Designing an antibody Fv against a winged helix-turn-helix regulator

The target is a winged helix-turn-helix transcriptional regulator from an unclassified Stappia, or possibly one domain of that protein. The binder is an antibody Fv made of two chains, VH and VL.

Target sequence: MEILKGAWTPNVIWCLAAGPRRFSELRLDIPAVSAKVLTARLRDLERKGVVARTVRPTSPPSVEYCLTDLGAELLPAIRAIVDVSHKLKTRNTPADLSGDTEVEVGE

Starting design: VH: EVQLVESGGSVVQPGRALRLSCAASGIDVDDYHMYWVRQAPGKGLEWLGYINDLIGEIYYADSVKGRFTISRDNSKNTLYLQMNSLRIEDTAVYYCAKNQGKRPIIYYGMAVWGQGTTVTVSS VL: QSVLTQPRSVSGSPGQSVTISCTGTSSSNVDIDYVSWYQQHPGKAPKFMIYDVNNLHSGVPDRFSGSKSGNTASLIISGLQAEDEADYYCSSRDGRRKLVFGGGTQLTVL

Structure prediction before any mutation:
């Protein structure tokens, strides 16, 4: 459970499942997250070996984040959490004040 | 040696459906981003969409979203493009392609291409 | 119309250098740092040449190079040869995980 600790951690992992993202792109994916919180989560996930920070060979060099192979092993658990969250919203009524972001998922 | 071979292109009437296949060898299709690109006669390249290498999340160009469906069958090592409600403007050579490398390396670049398969939509 | 703008055609003589531009708009989410370049001869599939602005793909002659300035990427071909006569496309990604091609540039070697 320590791996998933911290606000927005599952959201960051889920956004990186779709492919590599720059910091600014993750901010667009998760509009409610502050830069300070996102920085802390990426740093923690990198330290835990869930996320890799890659310096791309451009001029000047550019940075993006992606899942490691170990980080990708968390995706079934995160999908289960997402699926249950959708079921809970359906049971609780459509007038709930919680925010949600739709994500297209292919099979 | 990596090879991608498209098939299923034919002449069809407007409103019909067609499924294209992209058979891969030398790689597993679920290890890479897999792309569909088309080129109408005398025109430029148009990206249609891709399926990502992790959970199979799919992204489409706006021009085909809702009409075209990308899928893969890992047991056959094959990528598919299901094209519904075909229009005359869908006439093109259709290519599949794969990205350059696996995580965490470069994802965006169509490094290996098939030869293409031709779809002609005419009455 | 593409959000990546390329000149319709360029020309040069053997041994000269030519530059092909690829310009994104400031209102698009297209990221010039991910520009790739493709060469296409008539009747053939595109060939991957350059990725991430300035990195040569394996087997591409080093007379091909890439650069960027502001919102414009450039493909530079020095020591122009007859076999370089082809169509050239740039491509990059946007912030919505989609890709786009430029309109293509026809290179004629005179």
């Amino acid at each position: 459970m320590e791996i998933l600790k911290g606000a927005w951690t599952p959201n960051v992992i889920w956004c990186l499942a779709a492919g590599p993202r720059r910091f600014s792109e993750l901010r667009l994916d998760i509009p409610a997250v502050s830069a300070k919180v996102l920085t802390a989560r990426l740093r923690d996930l990198e330290r835990k070996g869930v996320v890799a920070r890659t310096v791309r060979p451009t001029s000047p060099p550019s940075v993006e984040y992606c899942l490691t192979d170990l980080g990708a092993e968390l995706l079934p658990a995160i999908r289960a959490i997402v699926d249950v969250s959708h079921k809970l919203k359906t049971r609780n009524t459509p007038a709930d004040l919680s925010g949600d972001t739709e994500v297209e998922v292919g099979e | 040696e990596v090879q991608l071979v498209e098939s299923g292109g034919s002449v069809v009437q407007p409103g019909r459906a067609l499924r294209l296949s992209c058979a891969a060898s030398g790689i597993d299709v679920d290890d890479y981003h897999m792309y569909w690109v088309r080129q109408a006669p005398g025109k430029g390249l148009e990206w249609l969409g891709y399926i990502n290498d992790l959970i199979g999340e799919i992204y489409y160009a706006d021009s085909v979203k809702g009409r075209f469906t990308i899928s893969r069958d890992n047991s056959k090592n094959t990528l598919y493009l299901q094209m519904n409600s075909l229009r005359i403007e869908d006439t093109a050579v259709y290519y599949c392609a794969k990205n350059q490398g696996k995580r965490p390396i470069i994802y965006y670049g169509m490094a290996v291409w098939g030869q293409g398969t031709t779809v002609t939509v005419s009455s | 119309q593409s959000v990546l703008t390329q000149p319709r055609s360029v020309s040069g003589s053997p041994g000269q250098s030519v530059t092909i531009s690829c310009t994104g708009t400031s209102s698009s989410n297209v990221d010039i740092d991910y520009v790739s370049w493709y060469q296409q001869h008539p009747g053939k599939a595109p060939k991957f040449m350059i990725y991430d602005v300035n990195n040569l793909h394996s087997g591409v002659p080093d007379r091909f190079s890439g650069s960027k300035s502001g919102n414009t990427a450039s493909l530079i071909i020095s020591g122009l040869q007859a076999e370089d006569e082809a169509d050239y496309y740039c491509s990059s990604r946007d912030g919505r995980r989609k890709l786009v091609f430029g309109g293509g540039t026809q290179l004629t070697v005179l």

The site has a largely nonpolar side, including Trp14, Ala17, Ala18, Pro20 and Leu75, and a charged side, including Arg21, Arg22, Glu25, Asp29, Arg56 and Glu64. At the start, VH covers the first and VL the second. Binder residues always carry their chain label, so unlabelled residues are the target's. Numbering is sequential along each chain and follows no antibody scheme.

All structures and binding effects here are computed estimates, and only experiments could confirm them. Each variant is made from, and compared with, the best design so far, which we call the template.

1. When the edit VH isoleucine 106 to valine is introduced into the template, predicted binding is weakened. VH Ile106 lies in CDR-H3 and has no steady contact with the target, yet with one carbon fewer the variant has no reliable pose. The contacts do not explain this, and we keep isoleucine.

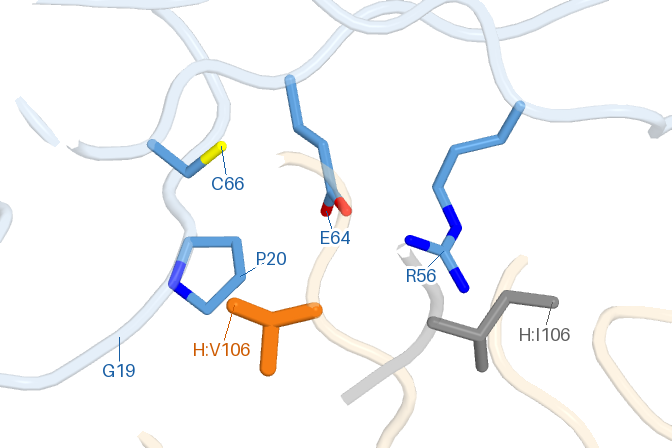
VH isoleucine 106 to valine, overlaid on the template's pose near Gly19, Pro20, Arg56, Glu64 and Cys66, with the old side chain gray, the new one orange and target residues blue. Each close-up shows one of several predicted models, with close polar atoms joined by dashes; the text follows the consensus of the predictions, so the two can differ.

2. If VH arginine 103 is changed to isoleucine, the predicted verdict for binding is impairment. In the template, this CDR-H3 arginine rests against Leu67, whereas the variant cannot be placed on the target with confidence. A hydrophobic partner for leucine sounds reasonable, but a short, branched side chain may lack arginine's reach and flexibility. Arginine stays.

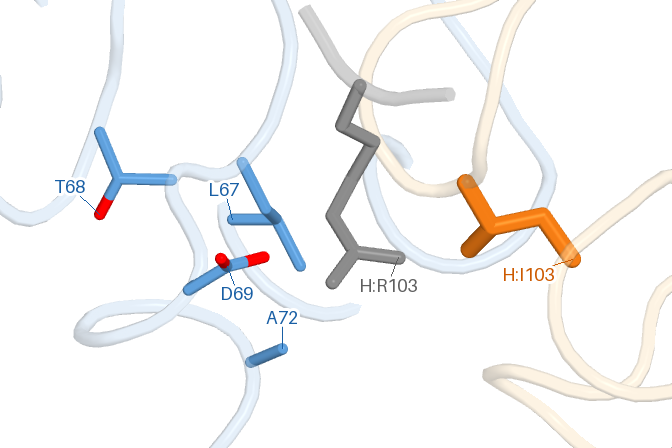
VH arginine 103 to isoleucine, overlaid on the template's pose beside Leu67, Thr68, Asp69 and Ala72.

3. With VH asparagine 52 changed to phenylalanine, the binder is expected to bind about as before. The CDR-H2 asparagine hydrogen bonds to the backbone of Ala17, while the ring lies against Ala17 and Ala18 instead. The pose shifts: VH Glu57 meets Trp14, but VH Tyr107 leaves Gly19 and Pro20, and VL Tyr34 stops packing against Glu64. Gains and losses seem to cancel, and the template is unchanged.

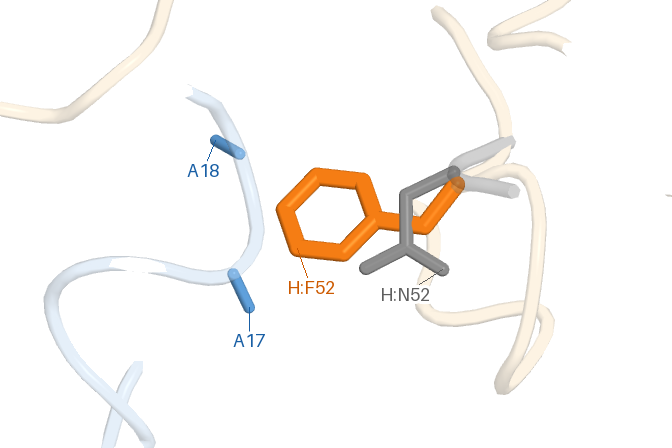
VH asparagine 52 to phenylalanine beside Ala17 and Ala18, with the template overlaid on the variant's pose.

4. Our model suggests that VH histidine 33 to asparagine enhances recognition of the target. Neither side chain at this CDR-H1 position makes a lasting target contact. Elsewhere, VH Ile55 gains packing against Ala18, while VL Tyr34 loses its packing against Glu64. The effect appears indirect, perhaps because a smaller residue lets the neighboring CDR-H2 settle onto the helix. This variant becomes the template.

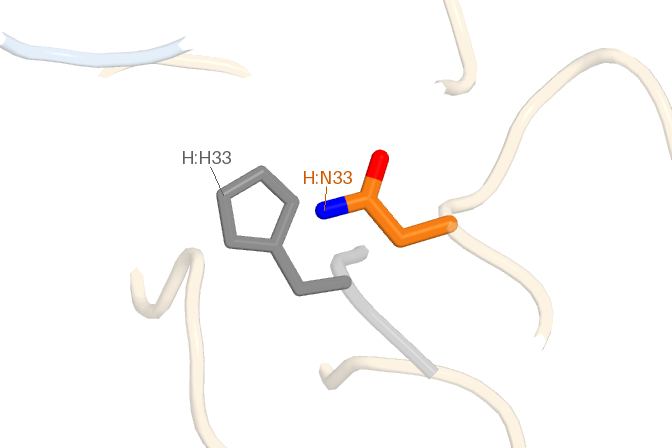
VH histidine 33 to asparagine, with no target residue close enough to be drawn.

5. For the VH isoleucine 105 to proline variant, we'd expect binding to be stronger than the template's. Neither residue engages the target steadily, but their CDR-H3 neighbors respond. VH Pro104 now packs against Pro20 and Cys66, and VH Tyr108 gains a hydrogen bond to Glu64. Proline restricts the backbone, so it plausibly holds the loop in a shape that presents these residues well. We carry the edit forward.

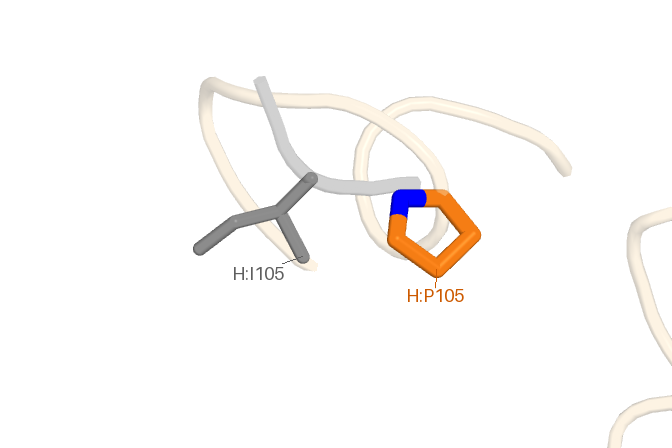
VH isoleucine 105 to proline, with the template overlaid on the variant's pose and no target residue near enough to show.

6. When VL tyrosine 34 is changed to arginine, predicted binding is greatly weakened. The CDR-L1 tyrosine hydrogen bonds to both Arg22 and Glu64 and packs against Arg56 and Glu64. Arginine forms a salt bridge with Glu64 and still lies against Arg56, but it brings positive charge close to Arg22 and Arg56. The pose shifts, VH Asn52 and VH Ile55 lose their packing on Ala18, and VL Gly95 loses its backbone hydrogen bond to Arg21. Repulsion probably outweighs the new ion pair, so tyrosine stays.

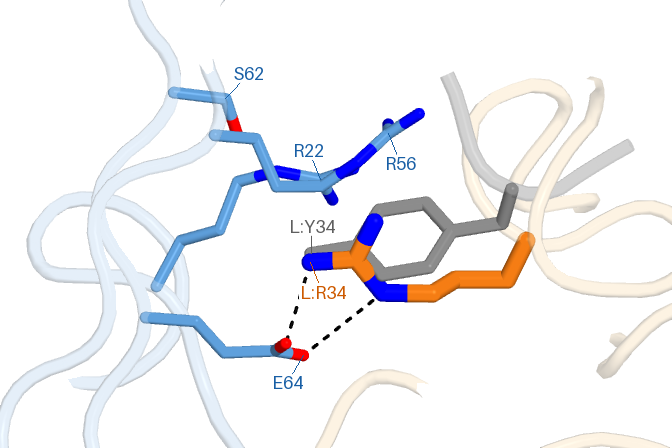
VL tyrosine 34 to arginine among Arg22, Arg56, Ser62 and Glu64.

7. If VH isoleucine 106 to valine is introduced into the present template, the computed verdict is essentially no change. Neither residue has a steady target contact. The same edit was harmful in variant 1, before VH Asn33 and VH Pro105 were present, so an edit's effect can depend on its background. We cannot tell which of the two accounts for the tolerance. Isoleucine is retained.

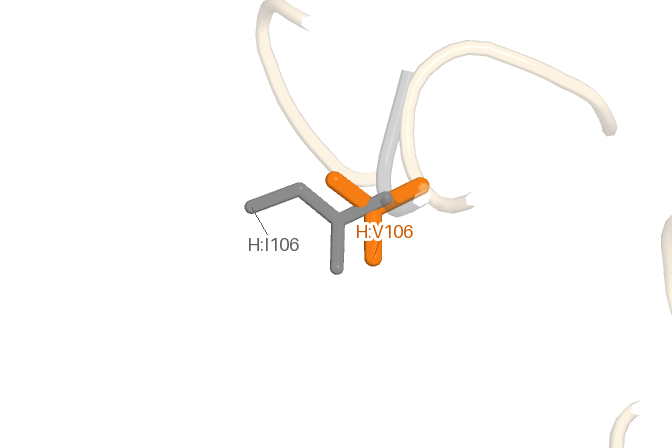
VH isoleucine 106 to valine, with no target residue within drawing range.

8. With VH aspartate 53 changed to proline, the binder is predicted to bind far more loosely. The CDR-H2 aspartate has no stable target contact, whereas proline presses against Ala17 and the pose moves. VH Asn33 gains packing and a hydrogen bond to the backbone at Ala18, and VH Glu57 hydrogen bonds to Trp14. However, VH Asn52 loses its bond to Ala17, VH Leu54 leaves Ala17, and VH Ile55 leaves Ala18. Proline likely distorts a loop that already fits, and the edit is dropped.

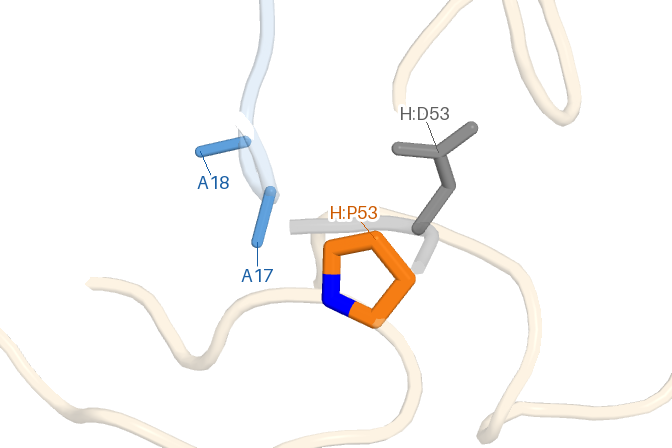
VH aspartate 53 to proline next to Ala17 and Ala18.

9. Our model suggests that VH proline 104 to isoleucine severely hinders recognition of the target. The proline nestles against Pro20, Glu64 and Cys66, and with isoleucine no dependable pose emerges. Both are nonpolar, so the compact ring and its constraint on CDR-H3 are probably what matter. We keep proline.

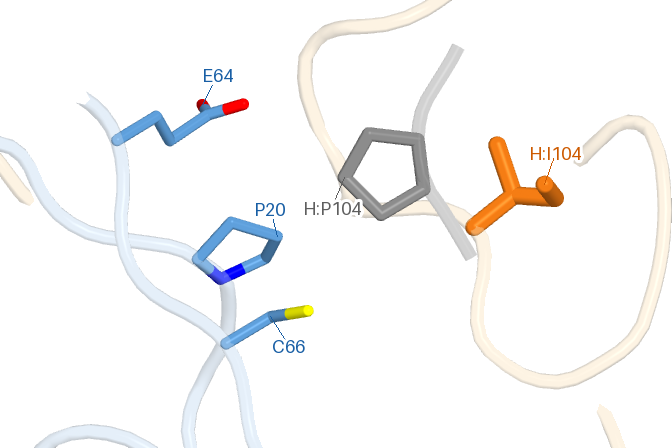
VH proline 104 to isoleucine, overlaid on the template's pose near Pro20, Glu64 and Cys66.

10. For the VL leucine 56 to arginine variant, we'd expect binding on par with the template's. This CDR-L2 position makes no sustained contact with either side chain, which is consistent with its tolerating an added charge. The template stands.

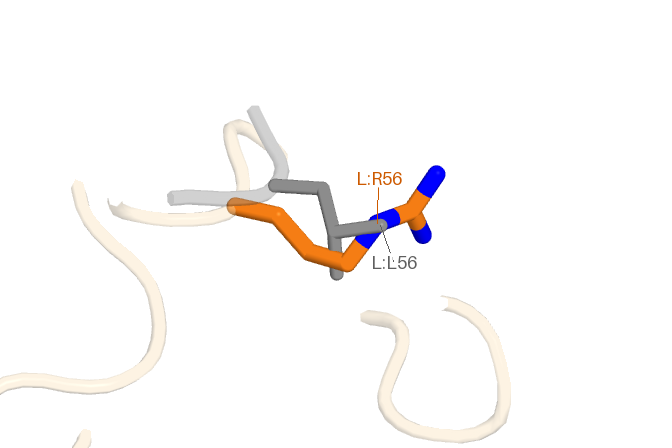
VL leucine 56 to arginine, with no target residue close enough to appear.

11. When VL glycine 95 to asparagine is introduced, predicted binding is improved. Glycine in CDR-L3 offers only a backbone hydrogen bond to Arg21. Asparagine preserves that bond and adds packing against Glu25 and Leu28. A modest, neutral side chain seems to fill free space without adding charge to an already charged patch. This variant is the new template.

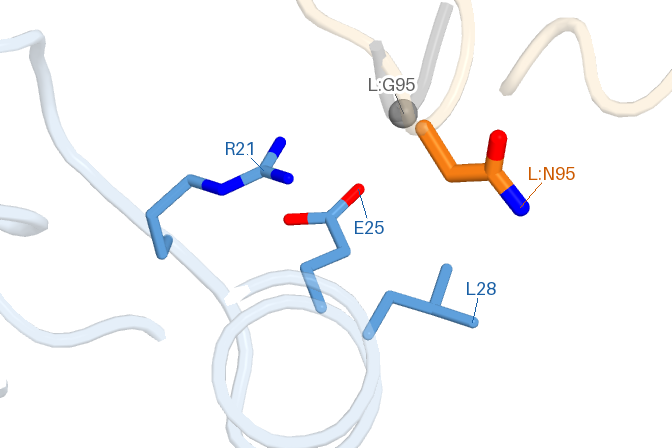
VL glycine 95 to asparagine beside Arg21, Glu25 and Leu28.

12. If VH leucine 54 is changed to histidine, the model's verdict is severe impairment. The CDR-H2 leucine sits against Ala17, Ala72 and Leu75. Histidine keeps only Leu75 of these and adds a backbone hydrogen bond to Arg79. In the shifted pose, VH Glu57 reaches Trp14 and VH Tyr108 bonds to the backbone of Pro20. Lost are the VH Asn52 bond to Ala17, VH Ile55 packing on Ala18, and the salt bridge from VH Arg103 to Asp69. A flat, polar ring appears to suit this nonpolar patch poorly, so leucine stays.

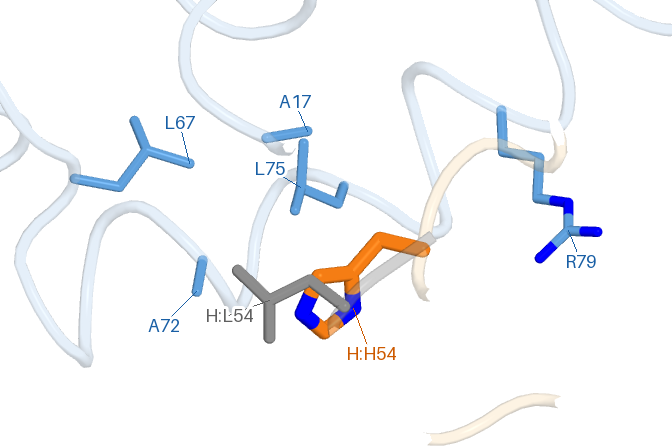
VH leucine 54 to histidine among Ala17, Leu67, Ala72, Leu75 and Arg79.

13. With VL asparagine 54 changed to serine, the binder is predicted to bind much as before. Neither polar side chain at this CDR-L2 position holds a contact with the target, so shortening it seems to cost nothing. The edit is not adopted.

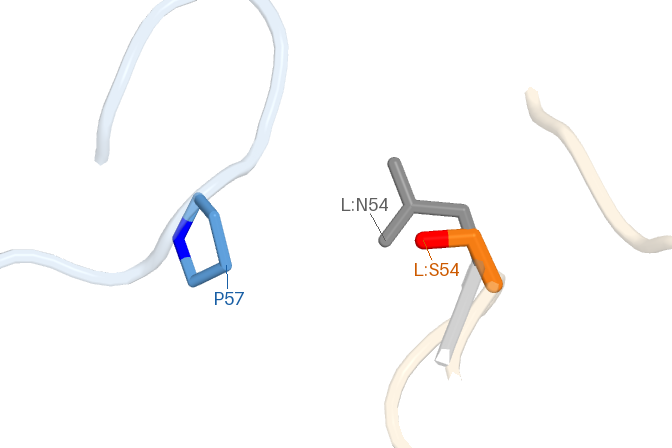
VL asparagine 54 to serine near Pro57.

14. Our model suggests that VL asparagine 54 to isoleucine does not appreciably affect recognition. Like asparagine and serine, the hydrophobic residue finds no steady partner on the target. This position appears to contribute little, and asparagine remains.

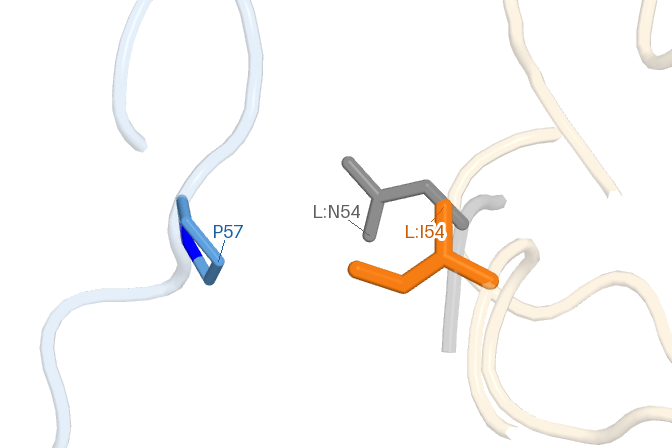
VL asparagine 54 to isoleucine near Pro57.

15. For the VL aspartate 33 to glutamate variant, we'd expect binding similar to the template's. The CDR-L1 aspartate forms a salt bridge with Arg22 and a backbone hydrogen bond to Arg56. The longer glutamate keeps the backbone bond and packs against Thr58, but gives up the salt bridge, and VL Tyr34 also loses its bond to Arg22. The new packing may offset these losses. We keep aspartate.

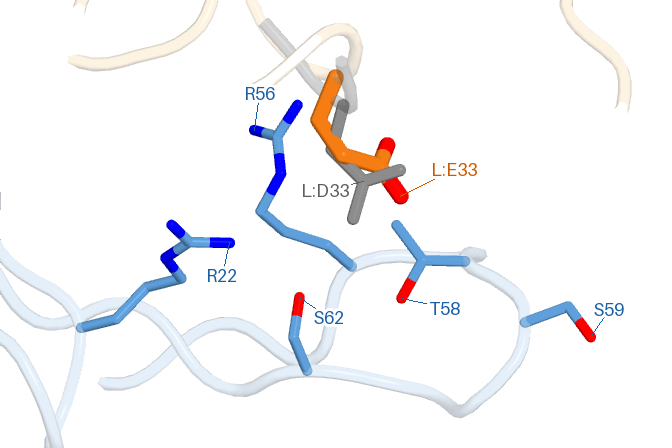
VL aspartate 33 to glutamate among Arg22, Arg56, Thr58, Ser59 and Ser62.

The best design overall is variant 11, which combines VH histidine 33 to asparagine, VH isoleucine 105 to proline and VL glycine 95 to asparagine. Its predicted binding is far better than the starting design's, though the modelled interface is only moderately confident.

Final design: VH: EVQLVESGGSVVQPGRALRLSCAASGIDVDDYNMYWVRQAPGKGLEWLGYINDLIGEIYYADSVKGRFTISRDNSKNTLYLQMNSLRIEDTAVYYCAKNQGKRPPIYYGMAVWGQGTTVTVSS VL: QSVLTQPRSVSGSPGQSVTISCTGTSSSNVDIDYVSWYQQHPGKAPKFMIYDVNNLHSGVPDRFSGSKSGNTASLIISGLQAEDEADYYCSSRDNRRKLVFGGGTQLTVL

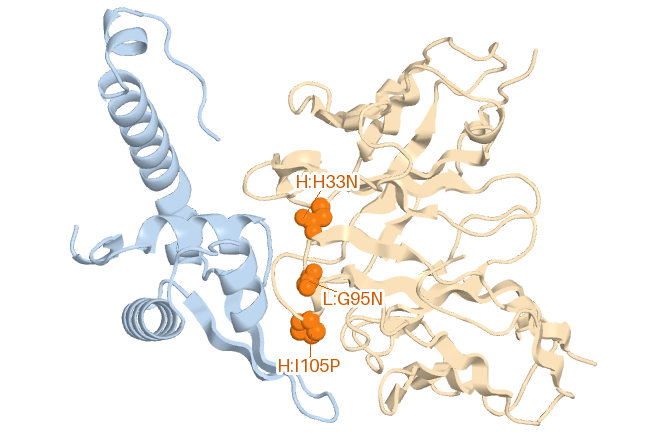
The whole final complex, with the target pale blue, the binder pale orange and side chains that differ from the start shown as orange spheres.

What does this target want? On the nonpolar side, the predictions favor aliphatic residues at VH Leu54 and VH Ile55, covering Trp14, Ala17, Ala18, Ala72 and Leu75, with VH Asn52 bonding to the Ala17 backbone. In CDR-H3, they favor VH Pro104 against Pro20 and Cys66, VH Tyr107 and VH Tyr108 around Pro20, and the long, positive VH Arg103 reaching Asp69. VH Asn33 and VH Pro105 seem to help indirectly by positioning these loops.

On the charged side, the predictions favor neutral, hydrogen-bonding VL Tyr34 between Arg22 and Glu64, and the small, neutral VL Asn95 against Glu25 and Leu28. Complementary charges surround them: VL Asp31 and VL Asp33 pair with Arg22, VL Asp52 with Arg56, VL Arg93 with Glu25, and VL Arg97 with Asp29. Of these charged positions, only VL Asp33 was varied.

The predictions argue against arginine at VL 34, histidine at VH 54, proline at VH 53, and isoleucine at VH 103 or VH 104. They favor edits that add contacts while preserving the pose, since none of the variants that shift it comes out ahead.